Q: The target is a Rieske (2Fe-2S) domain-containing protein from Rhodopirellula sallentina, possibly just one domain of it, and the binder is a nanobody.

Target sequence: MKDSIMSEYENVGKVSDFEENVGRAFSLGDRMVAVFRKGDDWYAIDDMCPHMGASLAEGHVEGTSVMCPWHAWRFCITDGTWEDNPRTKVDCFDVKVENDEVWVRPTPKSEPSDETA

Starting nanobody: QVQLQESGGGLVQPGGSLRLSCAASGRTSGLLYAGWFRQAPGKGREFVASIEWIGDGTDYTDSVKGRFTISRDNAKNTMYLQMNNLKPEDTATYYCARVFLYEYGDGYVFRPHWGQGTQVTVSS

A model of the two together, with the target as the first chain:
């Protein structure tokens, strides 16, 4: 239910802490999460660029695309897709704004089909 | 599942050396990269070094180049960070990470896994 899902959200600050098109990274649960503000819309993706570990929050944002600062790999901040190969993506996370505070649920939106112990 | 266990942290004087280890168990398929990150109190987690699990590519943050060396032993499923000429600014909790490629629908998702961290303190 909504209330049990809401209890999994972590506070990442106030709306005023975020600049348009400037990412901020947070250590949430067992994830590093990059949070982006675009007007009234909010997006969160895994912060670790899969190309050798750069922070995507430090990347350049143009439109809905963030460019990894090291090797210019581009990812869509709305759905996590790798623009050079859209069948491949990084994890995305739910974001909500409540009472001028920004909350992130650090459980990825998608579950891999081949995850094993 | 992936479990990562760091070891080798401790208290050391400036100029000293430490060797960190990160042993892994569980999933081995899809492993692309491994790396070390660090976080000082009140700061964000920052990249230190990374290594390709197949191939020989490595990268380092500028402040550790020439002092730190990342390496791996694939047979032992273990990654290492040799830290020489340590400075007080290197004081942090050090985390290892591994990035895997998982199947997702008819495509893939990149997913990092993190260790619990090991403390390195450089202090006179």
């Amino acid at each position: 239910m909504k209330d049990s899902i809401m209890s999994e959200y972590e506070n990442v600050g106030k709306v005023s802490d975020f600049e348009e098109n400037v990412g901020r990274a947070f250590s949430l649960g067992d994830r590093m999460v990059a949070v982006f503000r675009k007007g009234d819309d909010w997006y969160a993706i895994d912060d670790m660029c899969p190309h050798m570990g750069a922070s995507l929050a430090e990347g350049h944002v143009e439109g809905t695309s963030v460019m990894c600062p090291w090797h210019a790999w581009r990812f869509c901040i709305t759905d996590g897709t790798w623009e050079d190969n859209p069948r491949t993506k990084v994890d995305c996370f739910d974001v909500k704004v409540e009472n001028d505070e920004v909350w992130v649920r650090p459980t990825p939106k998608s579950e891999p089909s081949d995850e094993t112990a | 599942q992936v479990q990562l266990q760091e070891s080798g942290g401790g208290l050391v004087q400036p100029g000293g050396s430490l060797r960190l280890s990160c042993a892994a168990s569980g999933r081995t398929s899809g492993l692309l990269y491994a790396g070390w990150f660090r976080q000082a109190p009140g700061k964000g987690r920052e990249f230190v070094a990374s290594i390709e699990w197949i191939g020989d590519g490595t990268d380092y943050t500028d402040s550790v180049k020439g002092r730190f060396t990342i390496s791996r032993d694939n047979a032992k499923n273990t990654m290492y960070l040799q830290m020489n000429n340590l400075k007080p600014e290197d004081t942090a909790t050090y985390y290892c990470a591994r990035v895997f490629l998982y199947e997702y629908g008819d495509g893939y998702v990149f997913r990092p896994h993190w260790g619990q961290g090991t403390q390195v303190t450089v202090s006179s």

How does this design sit on the target?

A: All structures and binding effects here are computed, with none measured. Numbering runs sequentially along each chain, without an antibody scheme. The nanobody's CDR3 loop runs along target residues Arg87 to Asp91 and reaches the C-terminal tail. CDR1 and CDR2 meet the target loop around Pro50 and Met52, while framework residues cover the target's Met32, Met48 and Trp70.

Q: What happens with the first mutation, Arg111Asn in CDR3?

A: It scores below the parent sequence, meaning the best design so far. Arginine forms a salt bridge with the target's Asp91, hydrogen-bonds to the backbone of its Ser110 and lies against its Arg31, Pro108 and Pro112. Asparagine manages only a hydrogen bond to Asp91. Arginine's reach and charge apparently outweigh any repulsion from Arg31.

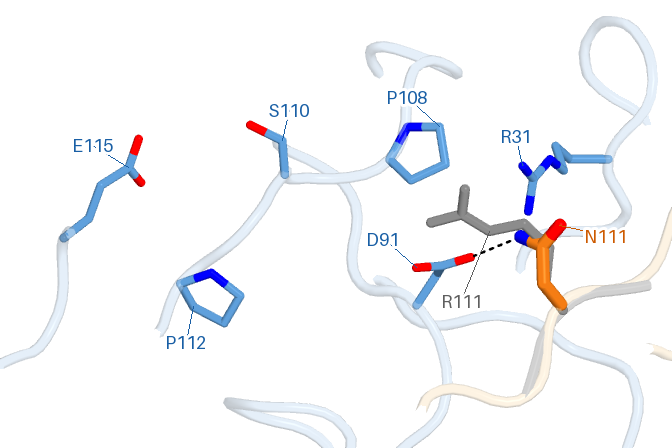
Arg111Asn near target Arg31, Asp91 and Pro112, with the old side chain gray, the new one orange and target residues blue. Throughout, dashed lines are the polar contacts of just the one model drawn; the text goes by what most predictions agree on, which may be fewer bonds.

Q: And Pro112Val, next door in the nanobody?

A: This scores above the parent sequence and is carried forward. Proline touches the target's Asp46 and Met48, valine only Met48. Elsewhere, the nanobody's Phe47 gains contact with target Gly53 and its Val99 with Met52, while its Tyr33 leaves Pro50. Removing proline's backbone constraint may let the loop settle differently.

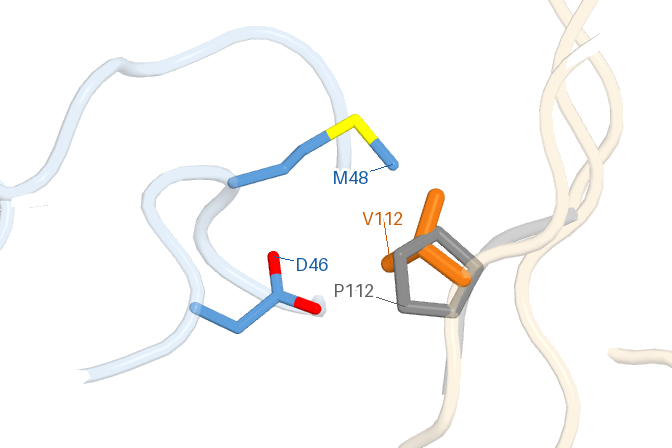
Pro112Val beside target Asp46 and Met48.

Q: How does Tyr108Trp in CDR3 fare?

A: The variant scores below the parent sequence. Both residues make backbone hydrogen bonds with the target's Arg87 and Lys89, but tryptophan loses tyrosine's contact with Thr88. The nanobody's Tyr33 also loses target His51 and Met52, so the larger ring may disturb the fit more widely.

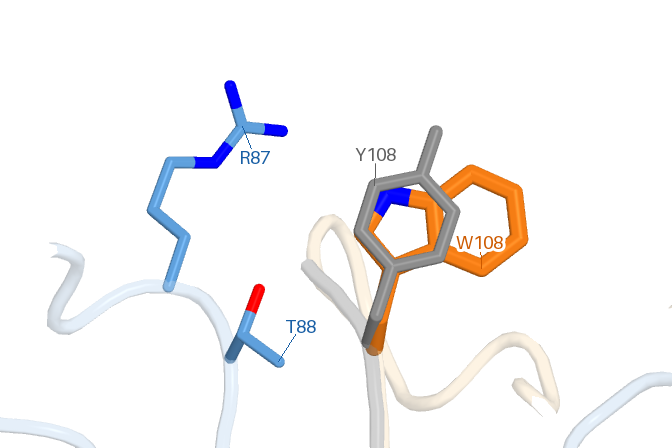
Tyr108Trp with target Arg87 and Thr88.

Q: What about Leu32Ile/Thr58Lys/Val99Arg, one mutation in each CDR?

A: Together they score above the parent sequence, and all three stay. Val99 rests on the target's Pro50 and Met52. Arg99 keeps Pro50 and adds a salt bridge to Asp46 and a hydrogen bond to the Met48 backbone. Ile32 just brushes target Pro50 and His51, and Lys58 brushes Met52, where neither predecessor has a lasting contact. The charge pairing is chemically attractive, but this step cannot apportion credit.

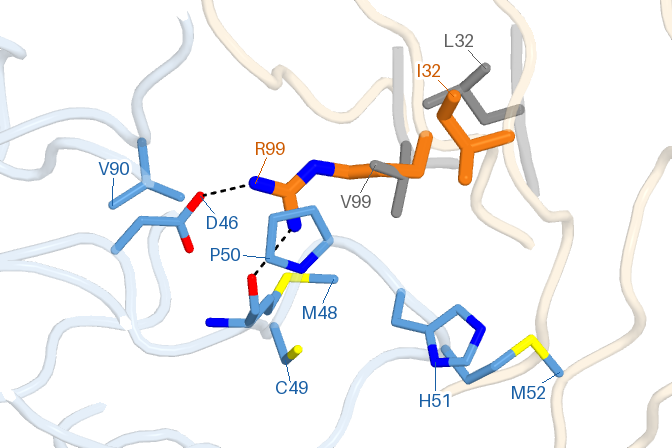
Val99Arg and Leu32Ile near target Asp46, Met48, Pro50 and His51.

Q: What does Ser50Gly do in CDR2?

A: It scores far below the parent sequence. Serine sits against the target's Met52 and hydrogen-bonds to its backbone, and glycine does neither. The nanobody's Tyr33 also loses target Pro50, His51 and Gly53, suggesting that the small hydroxyl helps position this whole patch.

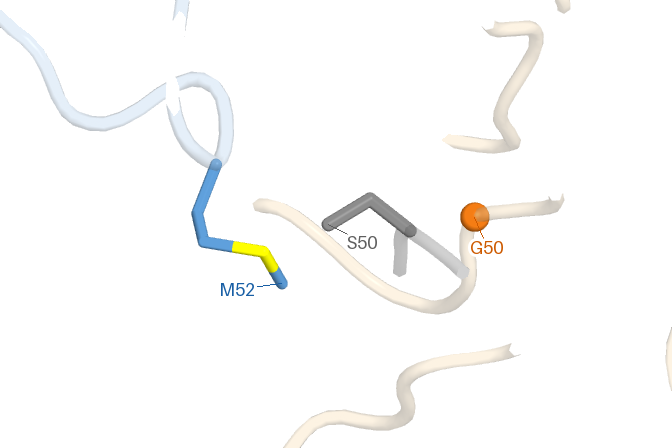
Ser50Gly beside target Met52.

Q: And Gly107Met in CDR3?

A: It scores about level with the parent sequence, so glycine remains. Glycine only grazes the target's Arg87, whereas methionine lies against Arg87 and Lys89. However, the nanobody's Val109 loses target Lys89 and Val90, which may cancel the gain.

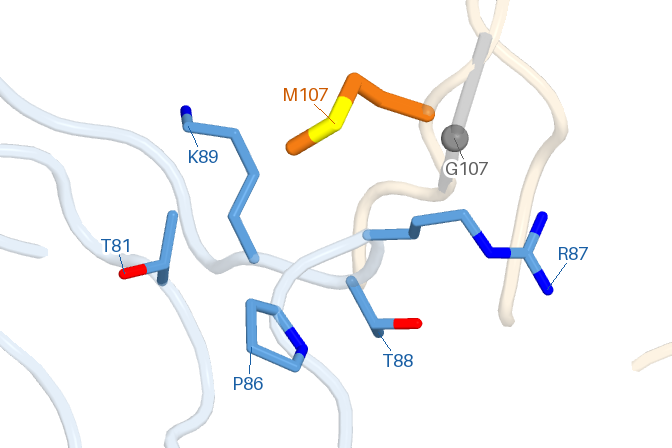
Gly107Met near target Arg87, Thr88 and Lys89.

Q: The next step is Tyr33Leu/Gly105Asp/Arg111Leu. How does it compare?

A: This combination scores far below the parent sequence. In CDR1, Tyr33 spans target Pro50 through Gly53, while leucine reaches only Met52. Asp105 gives up glycine's faint contact with target Ser113, and Leu111 cannot form arginine's salt bridge to Asp91. Losing the ring and losing the charge could both contribute.

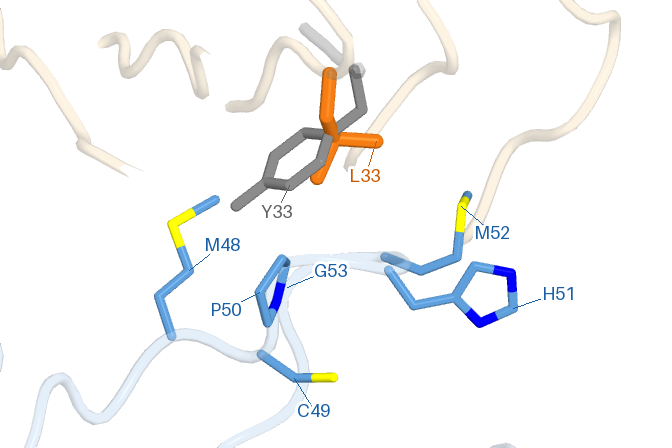
Tyr33Leu at the target loop from Met48 to Gly53.

Q: And Tyr33Ser/Glu103Thr/Gly107Glu?

A: The result scores far below the parent sequence. Ser33 replaces the ring's broad coverage with a hydrogen bond to the target's His51 backbone. In CDR3, Thr103 shifts its backbone bonds from target Ser113 and Asp114 to Thr116, and Glu107 makes only glancing contact. The nanobody's Arg99 also loses its salt bridge to Asp46. A loosened central patch seems plausible, though no single mutation can be blamed.

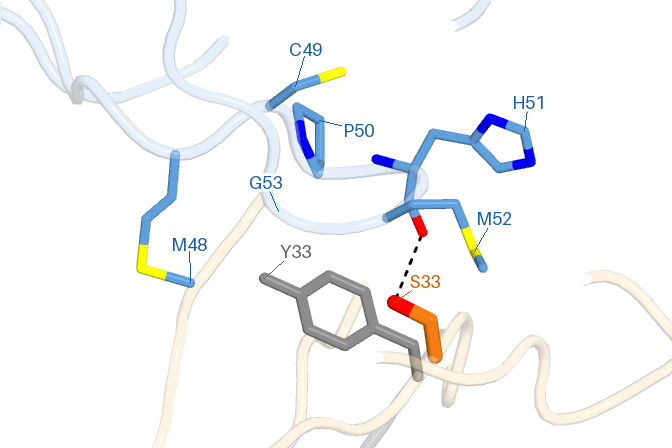
Tyr33Ser facing target Pro50, His51, Met52 and Gly53.

Q: What about Tyr33Phe alone?

A: Phenylalanine scores above the parent sequence and is retained. It keeps tyrosine's contacts with target Pro50 through Gly53 and adds Met48, which the nanobody's Arg99 now leans on too. The ring probably fits this largely nonpolar surface more comfortably without a hydroxyl to accommodate.

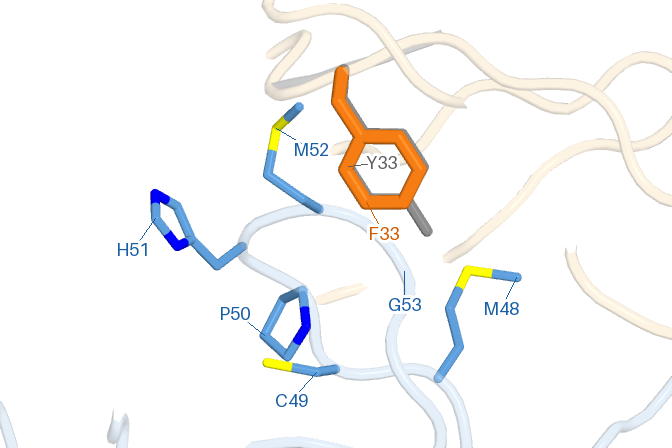
Tyr33Phe against target Met48 through Gly53.

Q: Where does Ser50Pro/Val109Leu/Phe110Leu land?

A: It scores far below the parent sequence, and the nanobody shifts on the target. Pro50 in the nanobody loses serine's hold on target Met52. Leu109 adds target Asp91 and Pro112 to valine's contacts, but Leu110 no longer reaches Trp82 and Val90 as phenylalanine does. The nanobody's Phe33 also loses much of its footing. Several supports go together, so their individual costs are unclear.

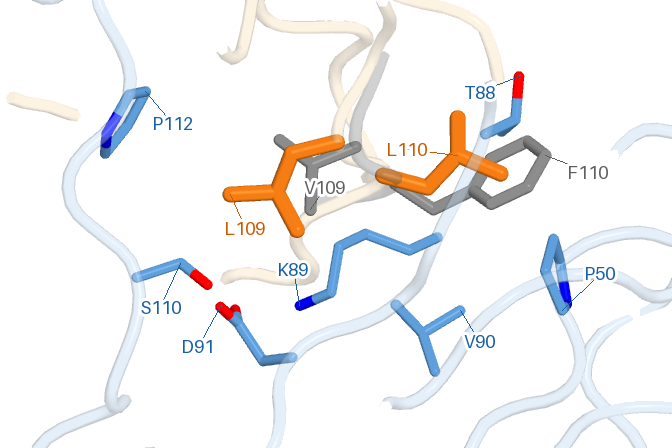
Phe110Leu and Val109Leu near target Pro50 and Thr88 through Asp91.

Q: What follows from Phe100Val in CDR3?

A: The variant scores about the same as the parent sequence and is not adopted. Neither side chain makes lasting contact with the target, which fits the lack of effect.

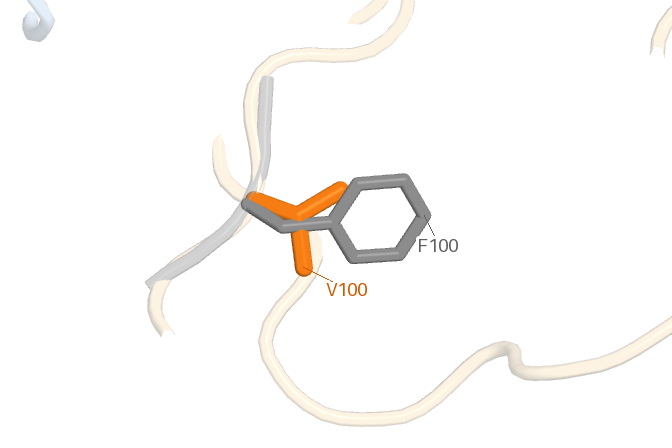
Phe100Val, with no target residue close enough to be drawn.

Q: And Glu52Ile in CDR2?

A: Isoleucine scores far below the parent sequence. Both side chains rest against the target's Met52, and CDR3 even gains contacts with the target's tail. The contacts do not explain this drop.

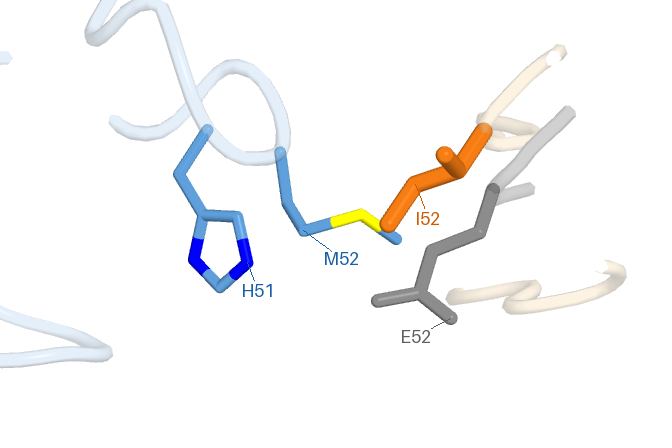
Glu52Ile next to target His51 and Met52.

Q: How does Ser50Leu/Asp59Trp/Arg111Thr turn out?

A: The trio scores far below the parent sequence, with a shifted binding position. Leu50 loses serine's bond to the target's Met52, and Trp59 loses aspartate's contacts with Met52 and Trp70. Thr111 trades the Asp91 salt bridge for a hydrogen bond. The two bulkier CDR2 residues may push the surfaces apart, though their effect is not isolated.

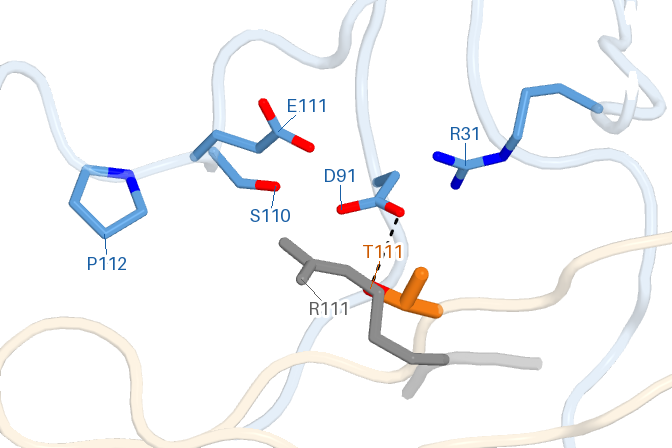
Arg111Thr near target Arg31, Asp91 and Pro112.

Q: What about Phe33Trp/Ile51Leu/Arg111Pro?

A: This scores far below the parent sequence, and no reliable binding arrangement is predicted, so the new contacts are unknown. In the parent, Phe33 covers the target loop around Pro50, Ile51 grazes Met52 and Arg111 pairs with Asp91. Tryptophan might crowd that loop, while proline removes a charge and constrains CDR3.

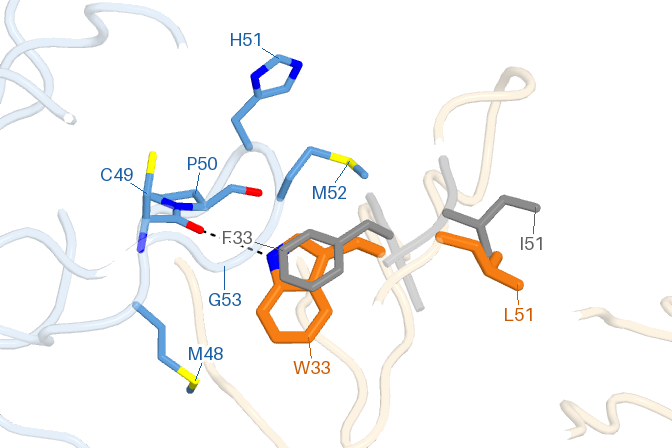
Phe33Trp and Ile51Leu near target Met48 through Gly53.

Q: And Lys58Thr/Arg99Gly/Arg111Tyr?

A: It also scores far below the parent sequence, and its placement is too uncertain to read contacts from. Lys58 has only a slight contact with target Met52 to lose, but the arginines pair with target Asp46 and Asp91. Removing both salt bridges is a plausible cause.

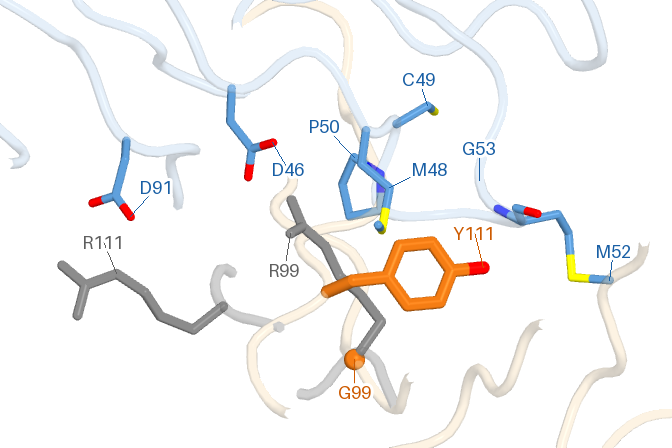
Arg111Tyr and Arg99Gly laid onto the parent's pose, near target Asp46, Met48 and Asp91.

Q: How does Phe33Tyr/Gly57Ser/Arg99Tyr do?

A: The set scores far below the parent sequence. Tyr33 gains hydrogen bonds to the backbone of target Cys49 and Gly53 but loses Met48. Ser57, like glycine, just brushes Met52. Tyr99 keeps arginine's partners, but its link to Asp46 becomes a hydrogen bond instead of a salt bridge. Extra hydrogen bonds apparently fail to make up for the lost charge pairing and nonpolar contact.

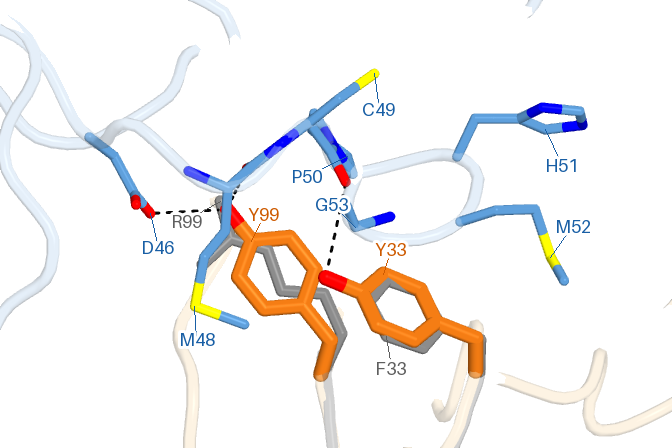
Phe33Tyr and Arg99Tyr near target Asp46 and Met48 through Gly53.

Q: What does Ser50Arg do by itself?

A: Arginine scores far below the parent sequence. It still touches the target's Met52 but lacks serine's backbone hydrogen bond, and the nanobody's Phe33 loses target Pro50, His51 and Met52. Every replacement for Ser50 loses that bond, suggesting a need for a short, well-placed donor.

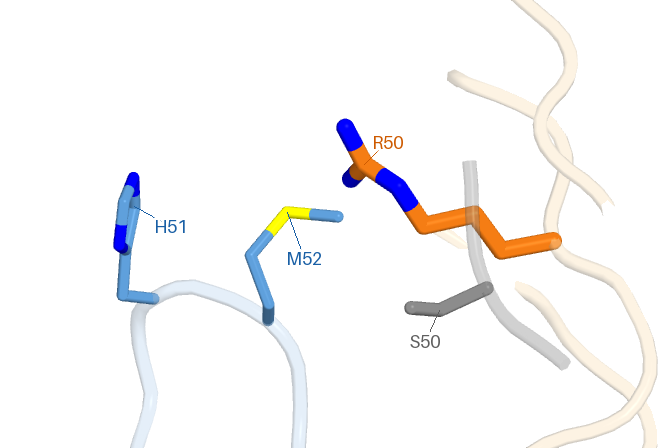
Ser50Arg beside target His51 and Met52.

Q: And Phe110Tyr in CDR3?

A: The added hydroxyl leaves the design scoring far below the parent sequence. Tyrosine keeps the backbone bond with target Lys89 and the contacts with Pro50 and Thr88, but loses Trp82 and Val90, as leucine does. This nonpolar pocket seems to need phenylalanine's shape, with little tolerance for a polar tip.

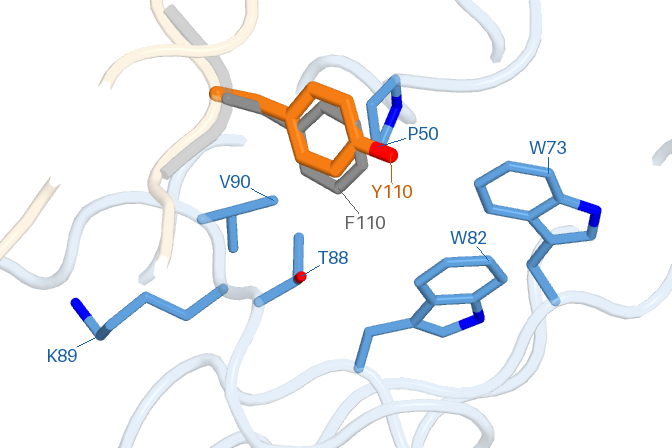
Phe110Tyr among target Pro50, Trp73, Trp82, Thr88 and Val90.

Q: Which design is best overall?

A: The one carrying Leu32Ile/Tyr33Phe/Thr58Lys/Val99Arg/Pro112Val. It scores far above the starting design, and its interface is predicted with confidence.

Final nanobody: QVQLQESGGGLVQPGGSLRLSCAASGRTSGLIFAGWFRQAPGKGREFVASIEWIGDGKDYTDSVKGRFTISRDNAKNTMYLQMNNLKPEDTATYYCARRFLYEYGDGYVFRVHWGQGTQVTVSS

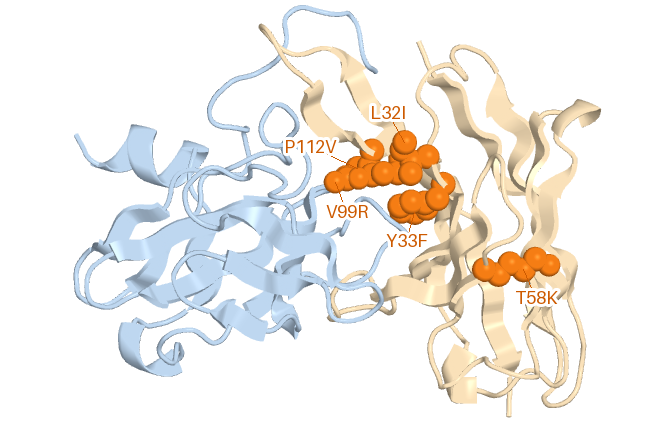
The whole final complex, with the target pale blue, the nanobody pale orange and side chains that differ from the start as orange spheres.

Q: What does this target want from a binder?

A: The predictions favor phenylalanine at two nanobody positions: 33, across target Met48 and Pro50 through Gly53, and 110, against target Pro50, Trp82, Thr88 and Val90. They favor Ser50 for its bond to the target's Met52 backbone, and Arg111 for pairing with target Asp91. Arg99 pairs similarly with target Asp46, although it is only ever changed alongside other residues.

Around these, the predictions favor the nanobody's Val112 over proline beside target Met48, and its Tyr108 over tryptophan where CDR3 bonds to the backbone of target Arg87 and Lys89. Glu52 is also preferred to isoleucine, for unclear reasons. Nanobody positions 100 and 107 each tolerate the one substitution tried alone.

The changes to avoid, on these predictions, are adding a hydroxyl to either key phenylalanine, replacing Ser50 with something smaller or bulkier, and removing the positive charges that face the target's aspartates.